# Pairing a minibinder with a strand of an alpha/beta hydrolase

An exposed beta strand poses a double chemical problem: its backbone needs hydrogen-bond partners, while its greasy side chains need cover from water. The site on this target, an alpha/beta hydrolase fold-3 domain-containing protein from Gossypium (cotton), sets such a strand beside helices that mix hydrophobic and charged residues.

All structures and outcomes here are computed, not measured, so real binding may differ.

Target sequence: MNLVGIILTHPYFWGREPVGDEVKNPAVRAEIERIWRLASPTTSGSDDPLINPMDDQSFGRFLACKRVLICVAENDILKYRGWYYSEKLKNSGWDGEVEVMEAEGEEHVFHLSKPCCSNAVAKLKKVAEFMNQGKA

Starting minibinder, 70 residues: SDPRYFLVIDGYPGGRDRAAPANDDDPDVYLLEQVNRDGDRRVYRIDVDSDVTEIDPDDVDDYYEFLDFR

The binder's first strand pairs with the target's backbone around G5 to T9, while its other strands reach the helices. Each variant makes swaps in the current lead, the best binder so far.

## 1. Y12->D + V35->L + V48->L + F69->Y

Binder Y12 rests against target I35 and A39; the other three make little or no contact. For this variant, we'd expect binding to be far weaker than the starting design's.

Aspartate leaves that hydrophobic patch, a plausible cost that cannot be separated from the other swaps. The start remains the current lead.

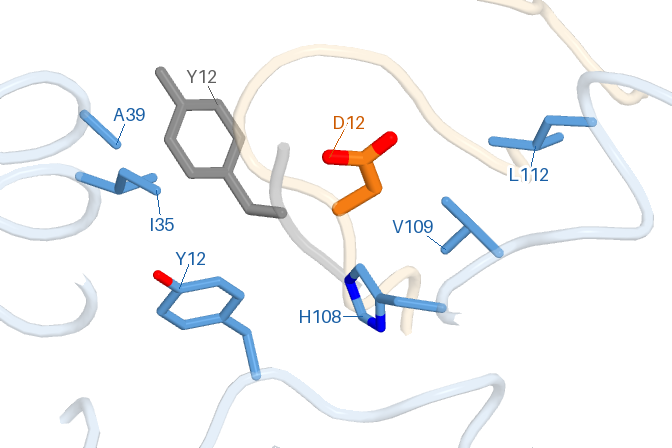
Y12->D, with the old side chain gray, the new one orange, and target residues including I35, A39, V109 and L112 blue. Only one of the repeated predictions is pictured each time, with dashes for its possible hydrogen bonds; the text goes by what most predictions agree on, which may be fewer bonds.

## 2. L7->V + D10->N + Y30->E + Q34->L

Binder L7, Y30 and Q34 contact target I6, M131 and L112 respectively, while D10 grazes target T9. Predicted status: affinity diminished versus the current lead.

The new glutamate forms a salt bridge with target K135, but positions 7 and 34 lose packing, which may outweigh it.

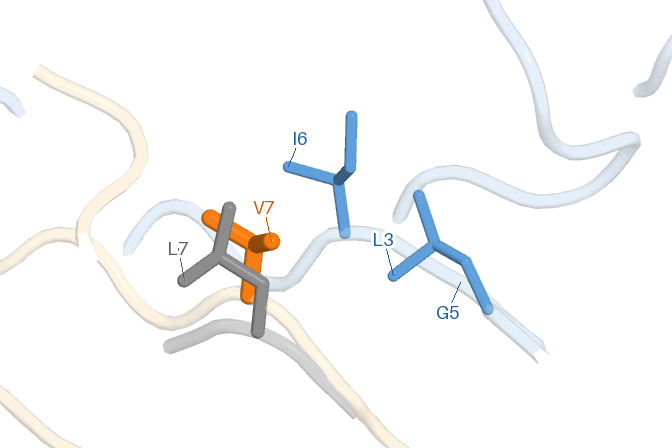
L7->V beside target L3, G5 and I6.

## 3. G15->K

Binder G15 sits in a loop, just brushing target L112. After this swap, the binder is predicted to show about the same affinity as the current lead.

Lysine finds no steady partner, which probably explains the indifference. The swap is not kept.

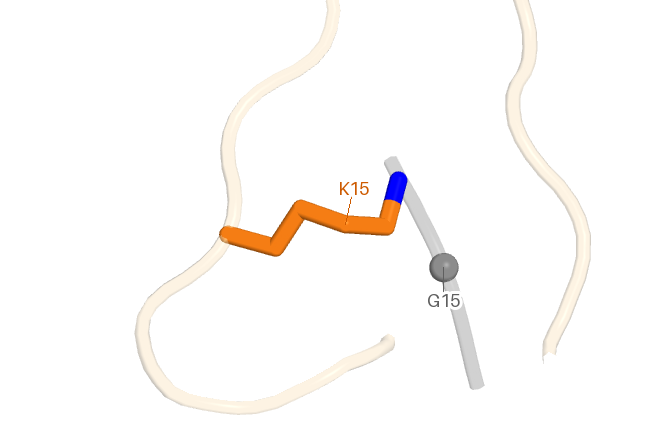
G15->K, with the old binder overlaid on the new pose and no target residue close enough to draw.

## 4. V8->I

Binder V8, in the pairing strand, lies against target I7. With V8->I, the binder is expected to bind more tightly.

Isoleucine keeps that contact, and binder I9 now meets target I6. Both valine and isoleucine are beta-branched and suit strands, but the extra carbon may make a snugger fit. This becomes the current lead.

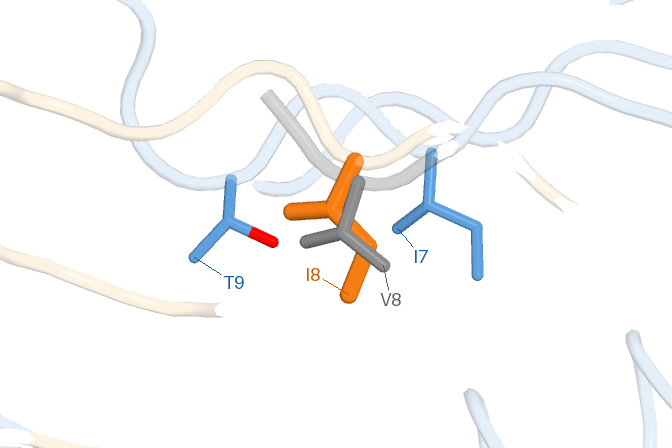
V8->I beside target I7 and T9.

## 5. R4->A + D10->M + R16->K + R42->A

Binder R4 hydrogen-bonds to the backbone of target M131 and Q133, and R42 touches target P115. The other two are peripheral. We'd expect this variant's binding to be weaker than the current lead's.

Methionine gains packing against target T9, V109 and L112, but the alanines give up those arginine contacts, perhaps the greater cost.

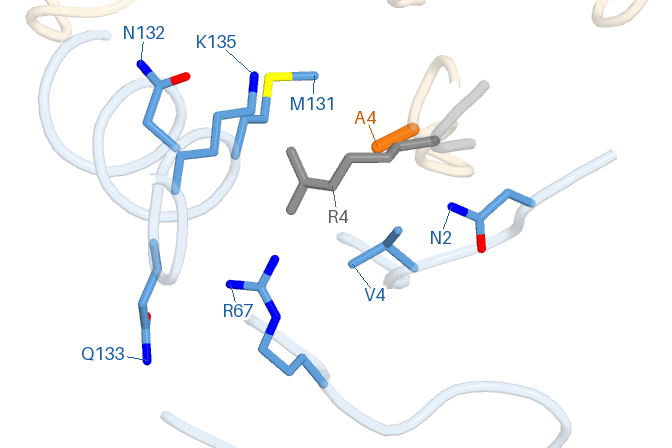
R4->A with target V4, R67, M131, Q133 and K135.

## 6. R4->M + I8->V + N36->V + D47->T

Besides binder R4's hydrogen bonds, these swaps involve I8 against target I7, N36 against target L112, and D47's backbone bond to target N132. Modelled status: affinity diminished.

Threonine preserves its backbone bond, but methionine cannot donate arginine's hydrogen bonds, and position 36 loosens. Undoing the isoleucine swap probably contributes too.

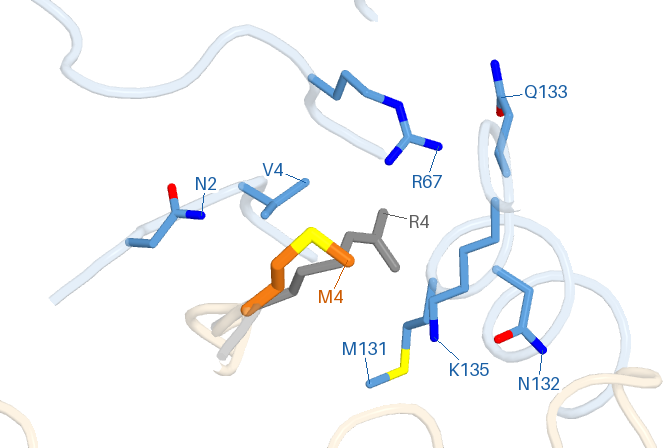
R4->M with target V4, M131, Q133 and K135.

## 7. D49->R

Binder D49 lies in a loop skimming target K125 and N132. After D49->R, the binder is predicted to lose affinity relative to the current lead.

Arginine skims the same residues, so the contacts do not explain the loss.

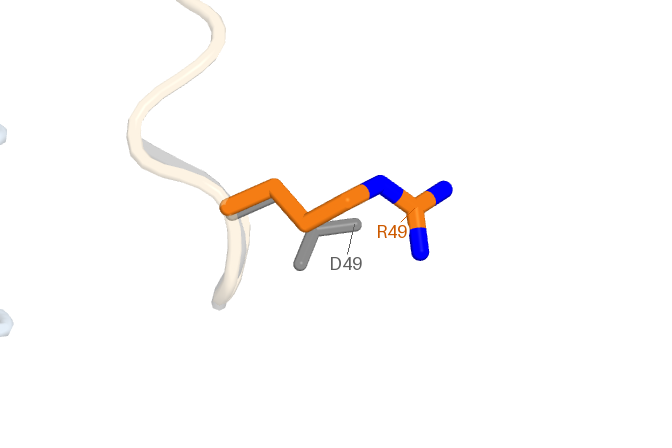
D49->R, with no target residue near enough to draw.

## 8. R4->L + F6->Y + I8->N + D49->Q

Binder F6 nestles among target V4, G5, F130 and M131. Binder R4 and I8 hold the target on either side of it, while D49 is marginal. With these swaps, the binder is expected to bind far less tightly.

No reliable bound arrangement emerges. Polar groups at hydrophobic positions 6 and 8 are plausible culprits, as is losing the arginine.

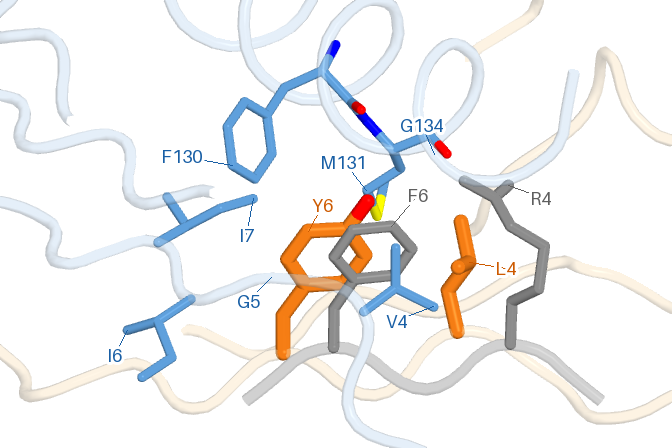
R4->L + F6->Y with target V4, G5, F130 and M131.

## 9. L7->I + R42->N + Y44->R + V48->I

Binder L7, R42 and Y44 meet target I6, P115 and L124 respectively; V48 sits at the rim. Here we'd expect binding to be far weaker than the current lead's.

The binder's placement is too uncertain to read contacts. Replacing an aromatic ring with a charge beside target L124 could be costly.

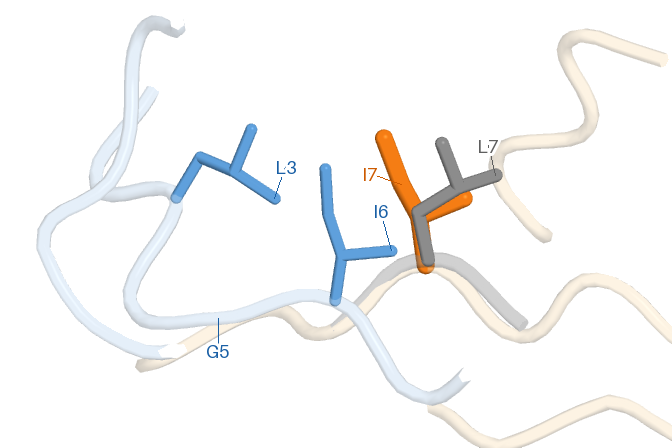
L7->I with target L3, G5 and I6.

## 10. L7->A

Binder L7 bonds through its backbone to target G5 and I7, and its side chain covers target I6. Predicted status of L7->A: affinity diminished.

The backbone bonds survive, but binder positions 7 and 9 both lose their packing against target I6. Strand pairing apparently needs hydrophobic bulk to support it.

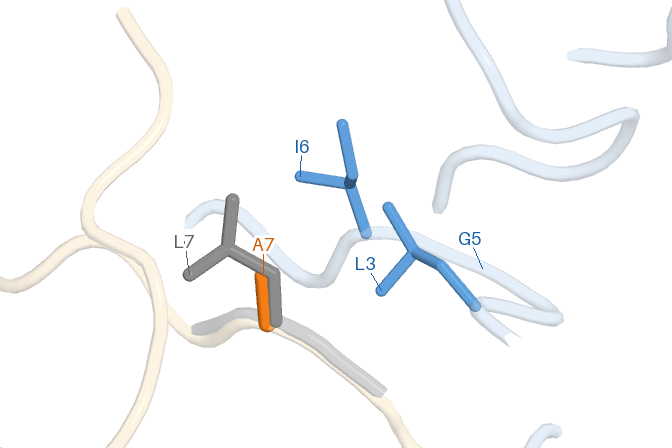
L7->A beside target L3, G5 and I6.

## 11. D17->S + A19->M + D47->H + S50->W

Binder D17 hydrogen-bonds to target H111, and A19 grazes target M131. Binder D47 and S50 bond to target N132, with the serine tucked against target A128 and E129. After these swaps, a large loss in affinity is predicted.

The complex cannot be modelled with confidence. Tryptophan may be too large for serine's niche, though no swap is isolated.

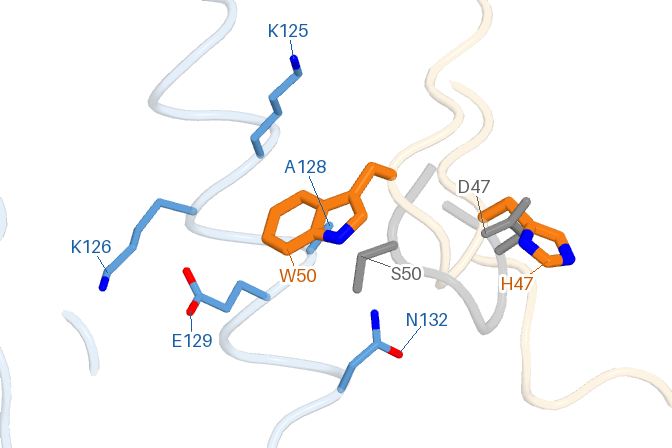
S50->W + D47->H with target K125, A128, E129 and N132.

## 12. P3->L + D10->I + D17->E + L32->H

Binder D17 contacts target T9 and H111. Binder P3, D10 and L32 make only glancing contacts, near target N2, T9 and L124 respectively. With these swaps, the binder is expected to bind more tightly.

Isoleucine fits against target T9 and L112, while the longer glutamate keeps aspartate's contacts and forms a salt bridge with target K123. These two are the likeliest contributors, since the others stay peripheral. All four carry forward into the current lead.

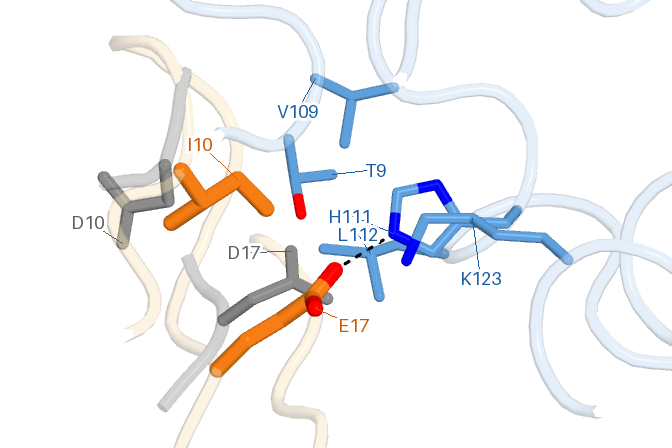
D17->E + D10->I with target T9, V109, H111, L112 and K123.

## 13. I8->T + G11->K + V48->F + S50->L

Binder I8 touches target I7, G11 pairs with target T9 and H10, S50 bonds to target K125 and N132, and V48 is marginal. For this variant, we'd expect far weaker binding than the current lead's.

Phenylalanine reaches target K135, but the hydrogen bonds at positions 11 and 50 disappear. Both spots may need small residues for a close approach.

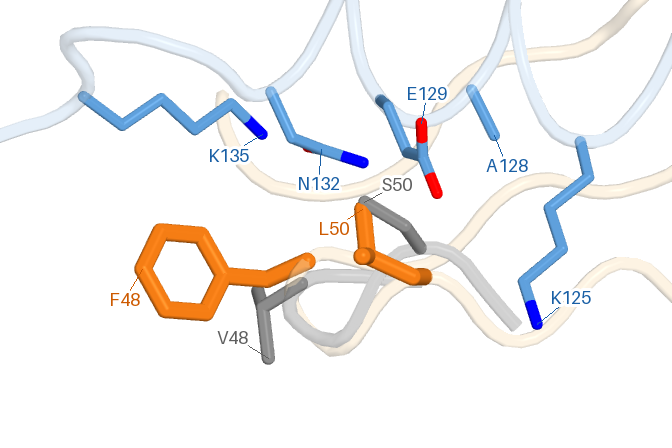
S50->L + V48->F with target K125, E129, N132 and K135.

## 14. D49->H

Binder D49 still only skims target K125 and N132. Predicted status of D49->H: affinity retained.

Histidine stays equally peripheral and is not adopted. Aspartate's negative charge thus seems dispensable, even though arginine fares worse here in an earlier lead.

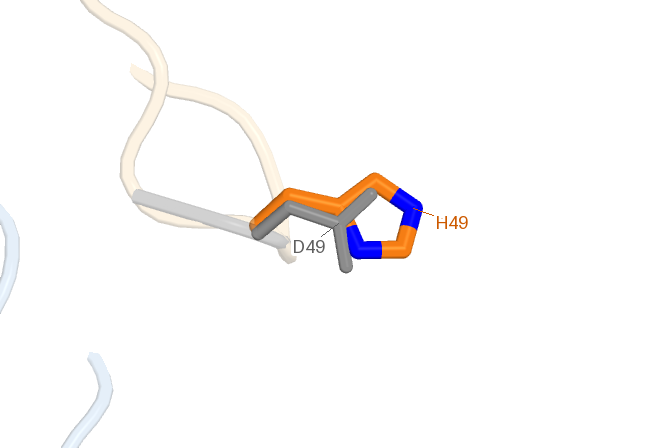
D49->H, with no target residue within drawing distance.

## 15. L7->I

Binder L7 covers target I6. After L7->I, the binder is predicted to show parity in affinity with the current lead.

Isoleucine keeps the backbone pairing and leans on target L3 instead, apparently an even trade. This suggests that variant 9's trouble involves its other swaps. Leucine stays.

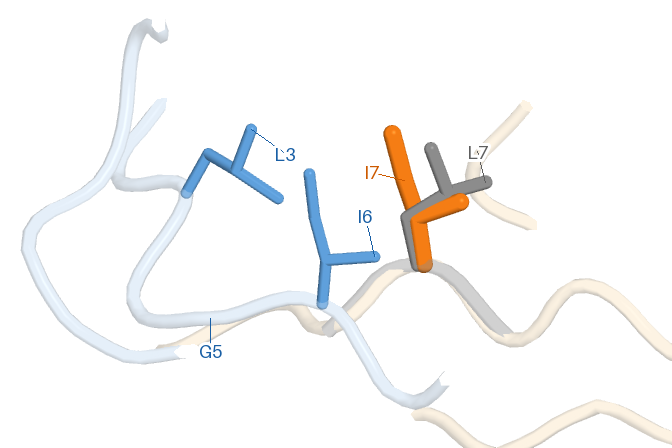
L7->I beside target L3, G5 and I6.

## 16. Y5->V + I10->Y + E17->S + Y30->E

Binder Y5 touches target M1 and N2, I10 meets target T9 and L112, E17 holds target H111 and K123, and Y30 covers target M131 and K135. This variant is expected to bind far less tightly.

Serine makes no steady contact, position 10 leaves target L112, and position 30 trades its packing for a salt bridge to target K135. These losses probably add up.

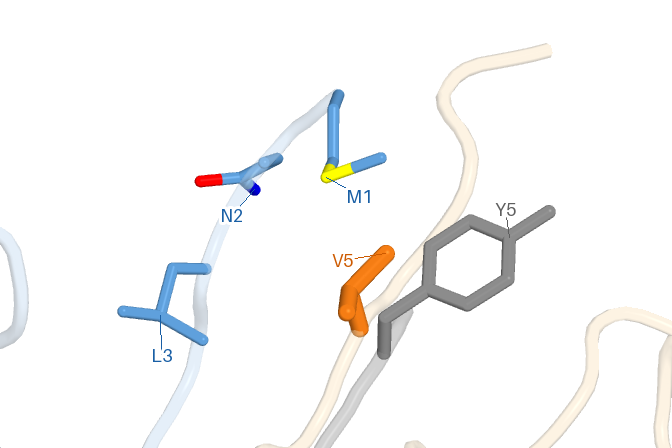
Y5->V beside target M1, N2 and L3.

## 17. G14->Y + E17->Y + P27->Y + Y30->W

Binder E17 bridges to target K123 and Y30 covers target M131, while G14 and P27 make little or no contact. We'd expect binding to be much weaker than the current lead's.

New rings touch target L112 and M131, but position 17 disengages and binder R4 loses its hydrogen bonds. Extra aromatic surface seems a poor substitute for those polar contacts.

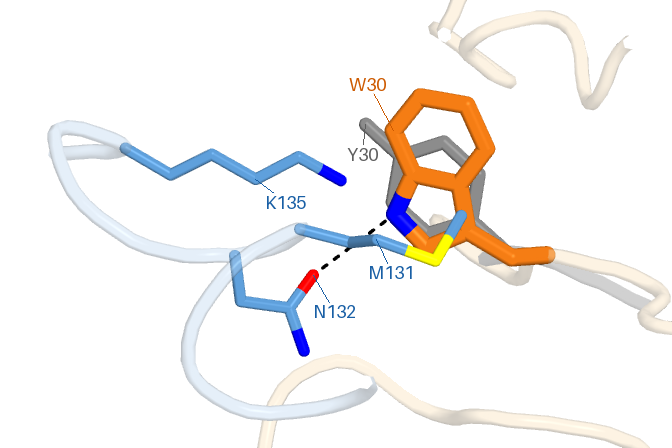
Y30->W with target M131, N132 and K135.

## 18. D2->E

Binder D2 lightly brushes target N2. Modelled status of D2->E: affinity retained.

Glutamate sits more closely against target N2, but a contact between chain ends probably adds little. The swap is not kept.

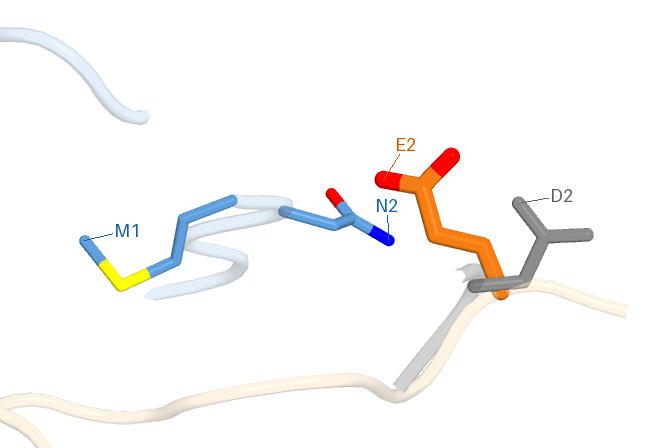
D2->E beside target M1 and N2.

## What this target wants

The best design combines V8->I with P3->L + D10->I + D17->E + L32->H. It is predicted to bind far better than the start, with a confidently modelled interface.

Final sequence: SDLRYFLIIIGYPGGRERAAPANDDDPDVYLHEQVNRDGDRRVYRIDVDSDVTEIDPDDVDDYYEFLDFR

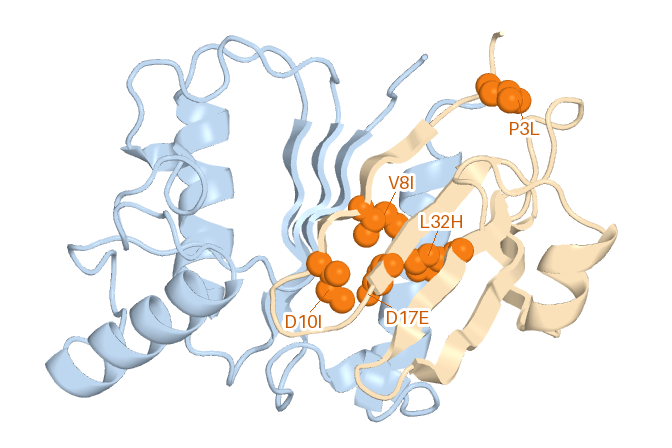
The final complex, with the target pale blue, the binder pale orange and side chains changed from the start as orange spheres.

The predictions favor a binder strand that pairs with the target's backbone through positions 5, 7, 9 and 11 and supports it with hydrophobic side chains. That means phenylalanine at 6, leucine or isoleucine at 7, and isoleucine at 8, 9 and probably 10. Single swaps make positions 7 and 8 the firmest lessons.

Around that strand, they favor binder R4 bonding to the target's backbone, E17 reaching target H111 and K123, and tyrosines at 30 and 44 covering target M131 and L124. These preferences rest on combined swaps and are less certain.

Binder positions 2, 15 and 49 tolerate some change without predicted gain. The predictions argue against alanine at 7 and arginine at 49, and more tentatively against polar residues at 8, bulk at 11 or 50, and losing the acid at 17.